User: The target is an ArsR family transcriptional regulator from Bacillota: MKDIWGALADPTRREILTMLQSRDMTAGEITDCFEISGATVSHHLKILREAGLVTAVKEKQTITYSLNTTVLQDFMKNISSFLGRKESGNEE

The starting binder is a nanobody: QLQLVESGGGLVQAGGSMRLSCAASGSIAYKVIGWHRQAPGKQRELVAAIRQERIYYDDSVKGRFTISRDNTKNTVYLQMNSLKVEDTAVYYCARLRPSFFTVYYWGQGTQVTVSS

Computed backbone of the complex, before any changes:
């Protein structure tokens, strides 16, 4: 079972997801955005990938990460269903 | 950590223009660089920030200030037009987290004084 709640609990992981909304990025590009180690970024990316929130494509020696918007949308829909018939807002 | 060196400040009449420069000692390609300002008696406030194609402006400067960058010179610019007396402050270049709310480190600052 994917642990989307745990993956979203960390502010750095939320920042990574926000950056991926704008474009796909390599682990090195993501690491350059922060003042933490590349190993720490790789750990965050593993958590996000295991939760299904990002996808990783390896081409030769480069791994590129992308946001999985379908998983996020399904998660938000599940939250709306849990809260009953109230909508979480106008989704766009 | 990058060294950030501001330049371009000084005295300008209201309605005038001024360009600030922030030269970095290394690559800024994927880093968030922003400009904060601190007016006398006030706290530092974020004025503008740039992350690749994503740009933030404070409402007080939208339409008057433009942030841009030149990755080949590792320099971020703040073009300030239609300056007002209330724009008088020390302007600081800063390296920020991707969320724009947390500063990793600051430059030394450059004074901008707008006279009426």
């Amino acid at each position: 079972m994917k642990d989307i709640w745990g993956a979203l609990a960390d502010p750095t992981r939320r920042e990574i997801l926000t950056m991926l909304q704008s474009r796909d990025m390599t682990a090195g590009e993501i690491t350059d955005c922060f003042e933490i180690s590349g190993a720490t970024v790789s750990h965050h990316l593993k958590i996000l990938r295991e939760a299904g929130l990002v996808t990783a494509v390896k081409e030769k020696q480069t791994i590129t990460y992308s946001l999985n918007t379908t998983v996020l949308q399904d998660f938000m829909k599940n939250i709306s269903s849990f809260l009953g018939r109230k909508e979480s807002g106008n989704e766009e | 950590q990058l060294q950030l060196v501001e330049s371009g400040g000084g005295l300008v009449q209201a309605g005038g223009s001024m360009r600030l420069s922030c030269a970095a000692s290394g690559s800024i390609a994927y880093k968030v660089i922003g400009w904060h300002r601190q007016a006398p008696g006030k706290q530092r406030e974020l004025v503008a920030a740039i992350r690749q194609e994503r740009i933030y402006y404070d409402d007080s400067v939208k339409g008057r200030f433009t942030i841009s960058r030149d990755n080949t010179k590792n320099t971020v610019y703040l073009q300030m037009n239609s300056l007002k007396v209330e724009d008088t402050a020390v302007y600081y270049c800063a390296r920020l987290r991707p969320s724009f709310f947390t500063v990793y480190y600051w430059g030394q600052g450059t004074q901008v004084t707008v006279s009426s």

Where do they meet?

Reply: On a largely helical patch of the target and its adjoining loops. All structures and binding changes here are computed, not measured. Numbering runs sequentially along each chain, without an antibody scheme.

In the binder's CDR3, R97 and S99 engage target E15, and P98 rests against target E15, M19, C33 and F34. Binder R95 forms a salt bridge with target E35, while binder Y104 lies against target F34 and E35. From CDR1, Y30 hydrogen-bonds to target E29.

User: In the first round, how would F to T at position 101 change the interaction with the target?

Reply: It would strengthen it, by prediction, and this variant becomes the running best. Neither side chain at this CDR3 position keeps a steady contact with the target, so the contacts don't explain the gain.

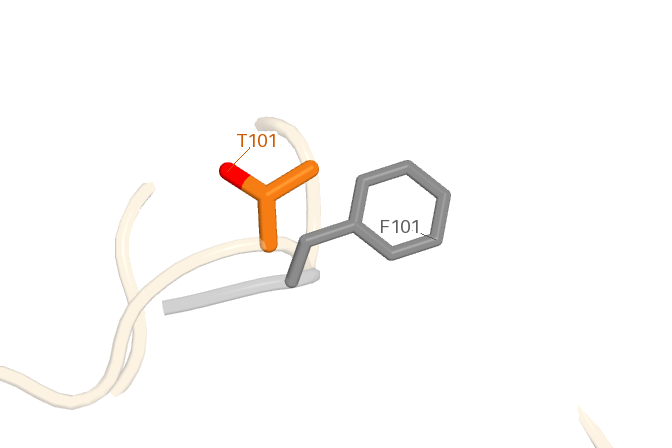
F to T at position 101, with the old side chain gray and the new one orange; target residues, blue in close-ups, are too distant to appear. The close-ups each come from a single predicted structure, whose polar contacts are dashed; the text goes by what most predictions agree on, which may be fewer bonds.

User: Do Y to F at position 30 and Y to N at position 104 impair binding?

Reply: Yes, predicted binding is impaired. Without the hydroxyl, binder F30 still touches target E29 but cannot hydrogen-bond to it. Binder N104 keeps target E35 but loses target F34, and binder K31 loses its hydrogen bond to the backbone of target D32. Either edit could be responsible, and neither is kept.

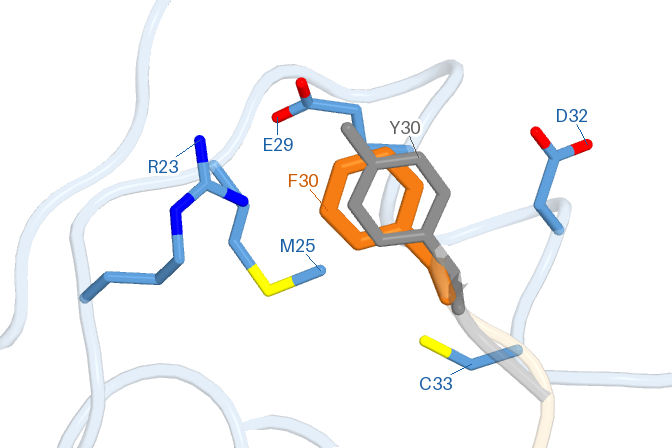
Y to F at position 30, beside target R23, M25, E29 and D32.

User: What's the likely effect of Q to K at position 52?

Reply: Likely no real change in predicted binding, so the running best stands. This CDR2 glutamine only grazes target R23. Lysine makes fuller contact but brings two positive charges together, which may cancel any benefit.

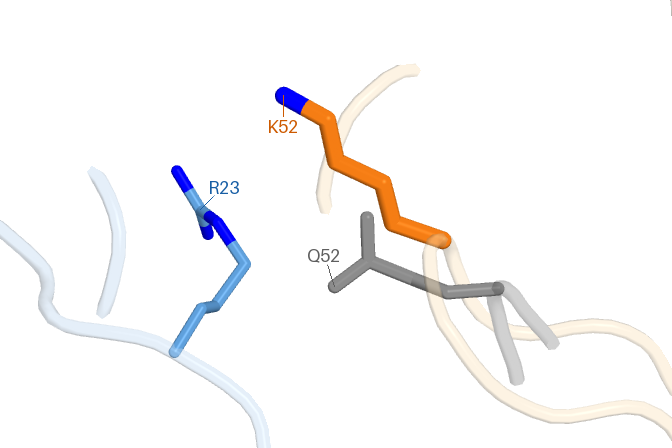
Q to K at position 52, beside target R23.

User: Do Q to G at position 52 and R to G at position 97 make this a better binder?

Reply: No, a far worse one by prediction, with no reliable pose. Binder Q52 has little contact to lose, whereas R97 supplies a salt bridge to target E15 and a hydrogen bond to target T12. Losing the arginine is the likelier cause, though the pair doesn't isolate it.

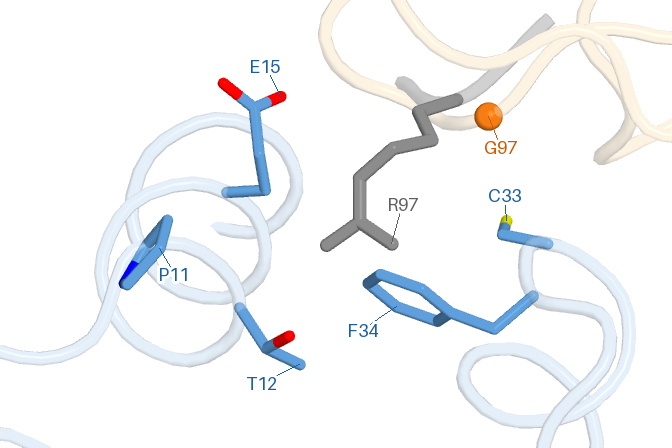
R to G at position 97, with target P11, T12, E15 and F34.

User: Is complex formation favoured or disfavoured by Y to F at position 30 with R to G at position 97?

Reply: Strongly disfavoured in the prediction. The edits remove both the hydroxyl that bonds to target E29 and the charge that pairs with target E15. No dependable pose emerges, so the new contacts are unknown.

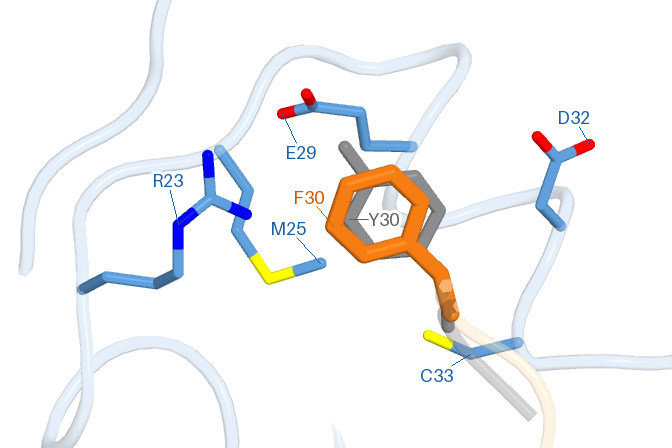
Y to F at position 30, with target R23, M25, E29 and D32.

User: How would R to S at position 97 change the interaction?

Reply: It is predicted to weaken it, and the binder's placement becomes uncertain. Serine can hydrogen-bond, but it is uncharged and probably too short to span target T12 and E15 as arginine does.

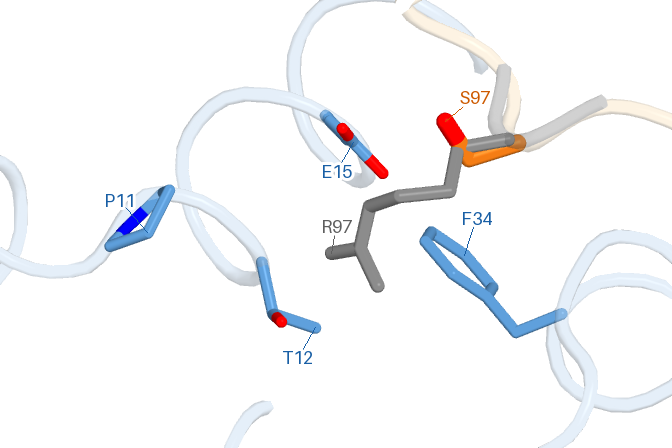
R to S at position 97, near target P11, T12, E15 and F34.

User: Do R to Q at position 97 and S to F at position 99 impair binding?

Reply: Yes, modelled binding is severely impaired, with no settled pose. Both original residues hold target E15, R97 by charge and S99 through backbone and side-chain hydrogen bonds. Glutamine lacks the charge and phenylalanine the hydroxyl, so both edits may undermine the same anchor.

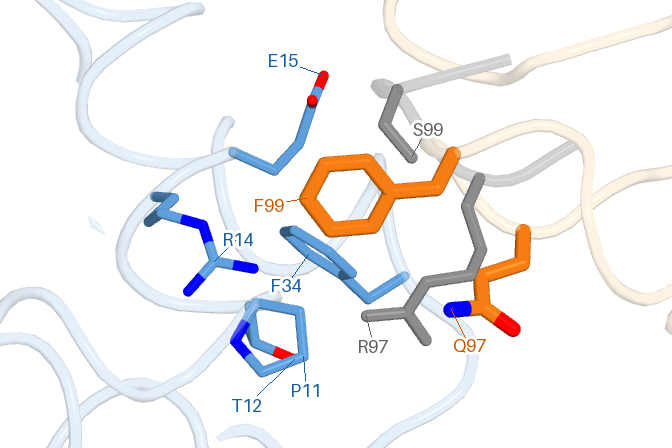
R to Q at position 97 and S to F at position 99, near target T12, R14 and E15.

User: What's the likely effect of R to N at position 97?

Reply: Likely a loss in binding, according to the prediction, which offers no trustworthy pose. A short, neutral amide apparently cannot replace arginine's salt bridge to target E15 and its reach to target T12. Polarity alone seems insufficient.

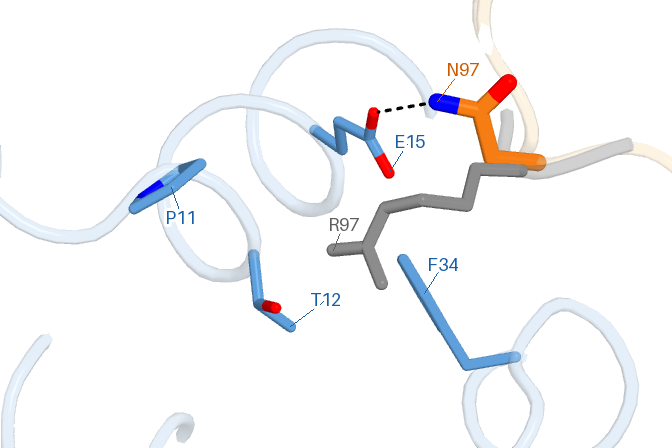
R to N at position 97, near target P11, T12, E15 and F34.

User: Do Y to W at position 104 and Y to L at position 105 make this a better binder?

Reply: No, a worse one is predicted. In CDR3, W104 still lies against target F34 and E35, but L105 gives up the tyrosine's contact with E35. Binder K31 also loses its bond to target D32. New contacts from binder R51 and Q52 to target M19, and from Q52 to target S22, apparently don't compensate. The two edits' shares can't be separated.

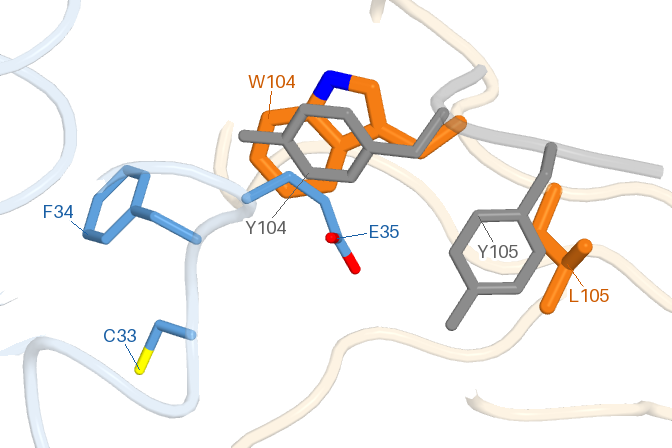
Y to W at position 104 and Y to L at position 105, beside target C33, F34 and E35.

User: Is complex formation favoured or disfavoured by Y to L at position 104?

Reply: Disfavoured, as modelled. Like asparagine, leucine keeps target E35 but loses target F34, and the bond from binder K31 to target D32 goes too. Hydrophobicity alone seems inadequate here, perhaps because reaching F34 takes a longer, aromatic side chain.

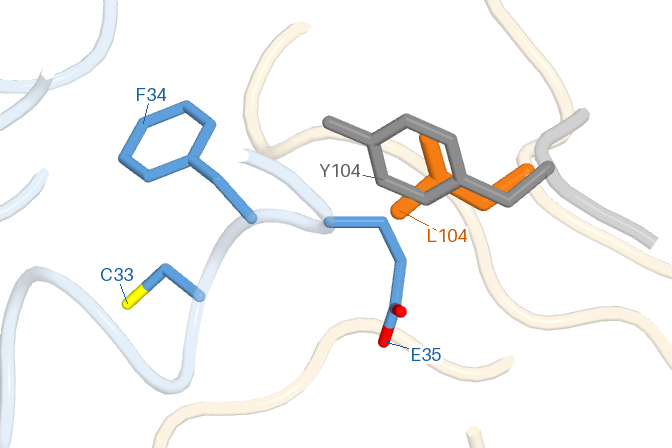
Y to L at position 104, beside target C33, F34 and E35.

User: How would Q to D at position 52 with S to R at position 99 change the interaction?

Reply: They would be expected to weaken it. Binder D52 merely brushes target M19 and forms no salt bridge with target R23. Binder R99 gains a hydrogen bond to target T18, but loses serine's bonds to target E15 and sits near the positive target R14. That exchange plausibly hurts, although the aspartate may contribute.

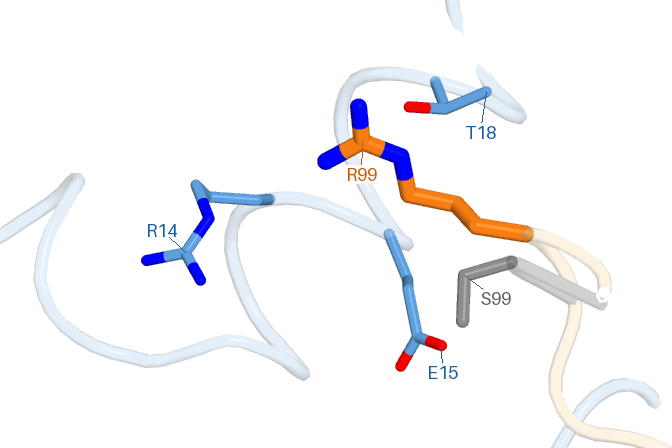
S to R at position 99, with target R14, E15 and T18.

User: Do R to Y at position 54 and R to Y at position 95 impair binding?

Reply: No, they improve predicted binding, and both join T101 in the running best. Binder R95 has a salt bridge to target E35 and hydrogen bonds to the backbone of target D32 and C33. Y95 instead hydrogen-bonds to E35 and the backbone of target F34, so a neutral ring with a hydroxyl appears to suit this loop. Elsewhere, binder R51 and Q52 gain contact with target M19, and binder Y105 bonds to E35.

Position 54, in CDR2, has no steady target contact before or after. That points toward position 95, but neither edit can be credited alone.

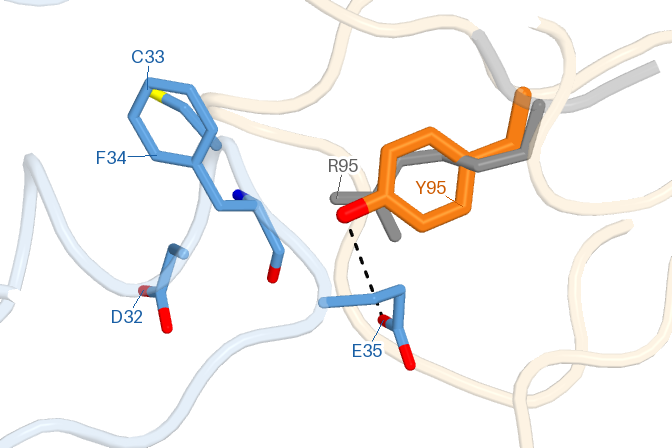
R to Y at position 95, with target D32, C33, F34 and E35.

User: On this running best, what's the likely effect of R to G at position 97 alone?

Reply: Likely a large loss in computed binding, with no reliable pose. Removing the side chain that holds target T12 and E15 is damaging by itself, so it could account for the earlier paired losses involving this edit. Glycine may also loosen CDR3, which would fit its faring worse than serine or asparagine.

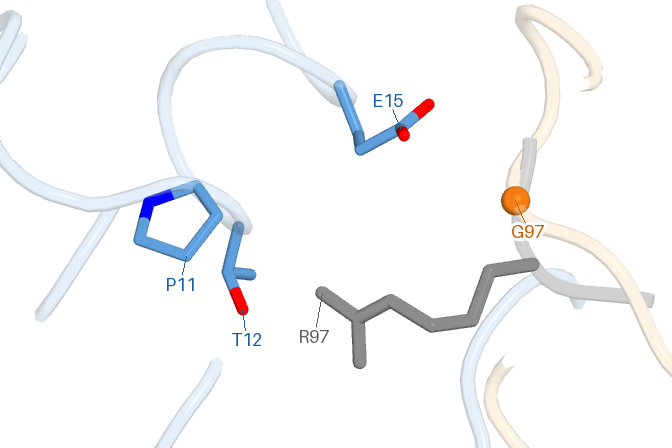
R to G at position 97, near target P11, T12 and E15.

User: Does S to R at position 99 alone make this a better binder?

Reply: No, a far worse one in the prediction. Serine fits closely against target E15, while this variant can't be placed with confidence. Arginine might seem a natural partner for glutamate, but its bulk probably disrupts the short-range hydrogen bonds, as phenylalanine's may.

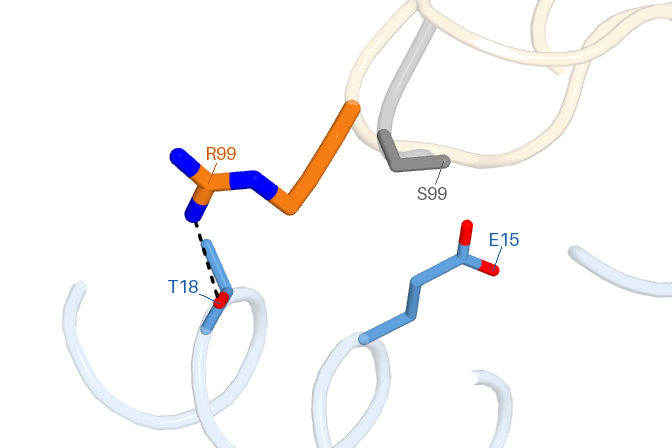
S to R at position 99, near target E15 and T18.

User: Is complex formation favoured or disfavoured by Q to L at position 52?

Reply: Favoured by prediction, and L52 enters the running best. Before this round, binder Q52 touches target M19 and R23 and hydrogen-bonds to target S22. Leucine gives up that bond and nestles against all three, plausibly suiting the methionine and the arginine's nonpolar stem.

Binder E53 also gains a salt bridge with target R23, binder Y30 reaches target M25, and binder Y95 adds a hydrogen bond to the backbone of target C33.

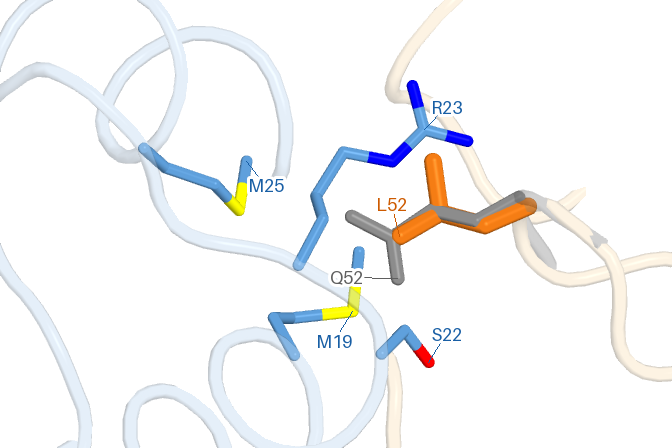
Q to L at position 52, with target M19, S22, R23 and M25.

User: How would P to K at position 98 change the interaction?

Reply: It would weaken it greatly, as modelled, leaving no dependable pose. Proline sits against target E15, M19 and F34. Lysine probably fits poorly because it puts a long, charged chain in a partly hydrophobic spot and removes proline's restraint on the loop.

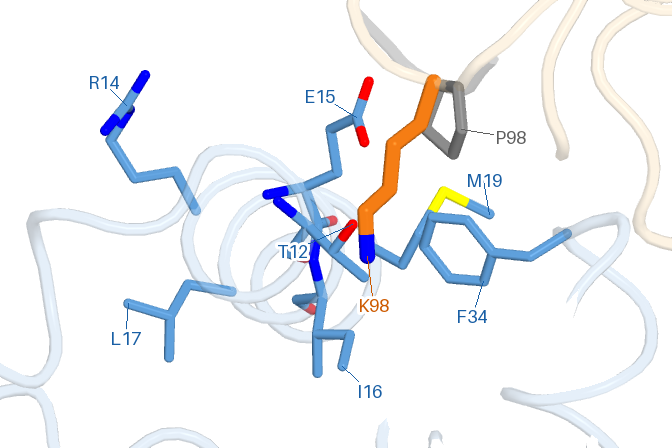
P to K at position 98, laid onto the earlier design's pose, among target residues including E15, M19 and F34.

User: Does P to V at position 98 impair binding?

Reply: Yes, predicted binding is severely impaired. Valine keeps proline's neighbours and even adds target T18. However, binder Y95 loses its bond to the backbone of target F34, and binder Y104 loses both its contact with F34 and its bond to the backbone of target E35. This suggests that proline shapes CDR3 so that other residues can engage.

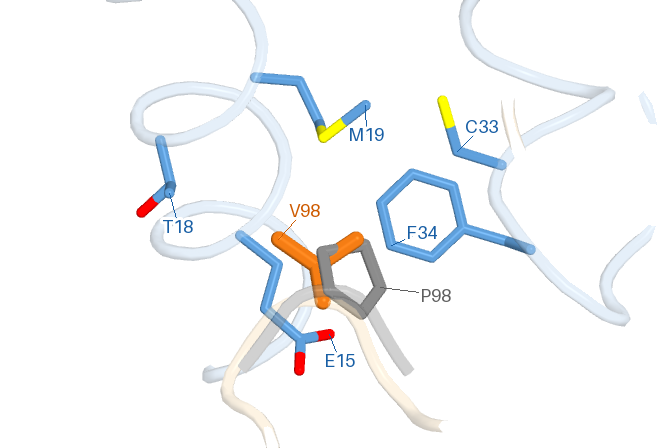
P to V at position 98, with target E15, T18, M19 and F34.

User: What's the likely effect of Y to F at position 30 alone?

Reply: Likely no real change in computed binding, so the running best keeps tyrosine. The hydrogen bond to target E29 disappears, as does binder E53's salt bridge with target R23. Yet the ring still rests on target M25, E29 and D32, and now touches R23. The hydroxyl looks dispensable, suggesting that this edit's earlier partners drive the losses in those rounds.

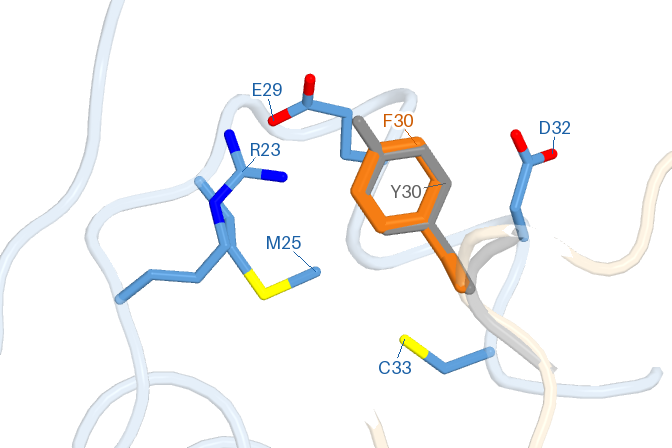
Y to F at position 30, near target R23, M25, E29 and D32.

User: Does Y to A at position 104 make this a better binder?

Reply: No, a far worse one is predicted, and its pose is uncertain. Tyrosine covers target F34 and E35 and hydrogen-bonds to the E35 backbone. Alanine's methyl group presumably replaces little of that, consistent with a larger loss than leucine's.

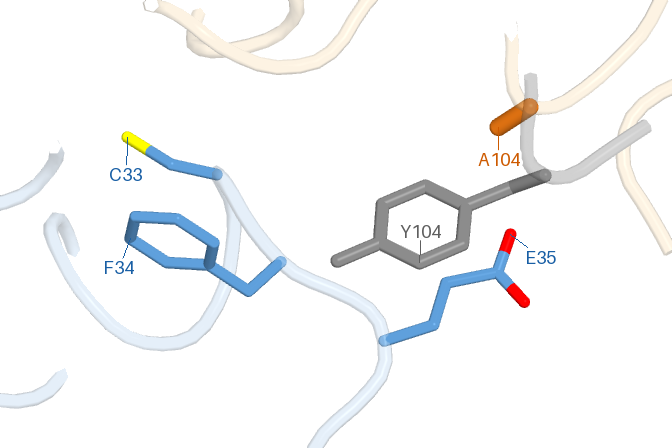
Y to A at position 104, beside target C33, F34 and E35.

User: Which design ranks highest overall?

Reply: The best in the series is: QLQLVESGGGLVQAGGSMRLSCAASGSIAYKVIGWHRQAPGKQRELVAAIRLEYIYYDDSVKGRFTISRDNTKNTVYLQMNSLKVEDTAVYYCAYLRPSFTTVYYWGQGTQVTVSS

It carries Q to L at position 52, R to Y at positions 54 and 95, and F to T at position 101. Its predicted binding is far better than the start's, and its interface is modelled with confidence.

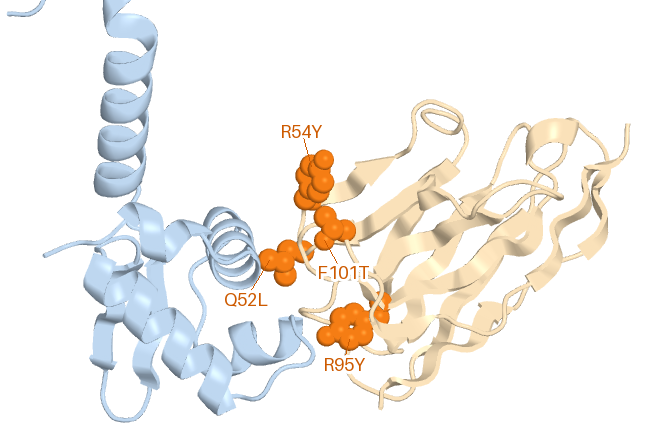
The whole final complex, with the target pale blue, the binder pale orange and side chains that differ from the start as orange spheres.

User: What does this target want from a binder?

Reply: The predictions favour a CDR3 that holds two places at once. Around target E15, they favour a long, positive arginine at binder position 97, a rigid proline at 98 and a small, hydrogen-bonding serine at 99. Along target C33 to E35, they favour an aromatic residue at binder position 104, with tyrosine best supported. Tyrosines at 95 and 105 add hydrogen bonds there, though their evidence comes from paired edits.

Beside target M19, S22 and R23, nonpolar leucine is preferred at binder position 52, while position 30 accepts tyrosine or phenylalanine. Binder T101 is favoured without an evident contact, and Y54's own contribution is unknown.

The predictions argue against shortening or neutralising binder R97, replacing P98 even with a compact hydrophobic residue, putting bulk at 99, or removing the ring at 104.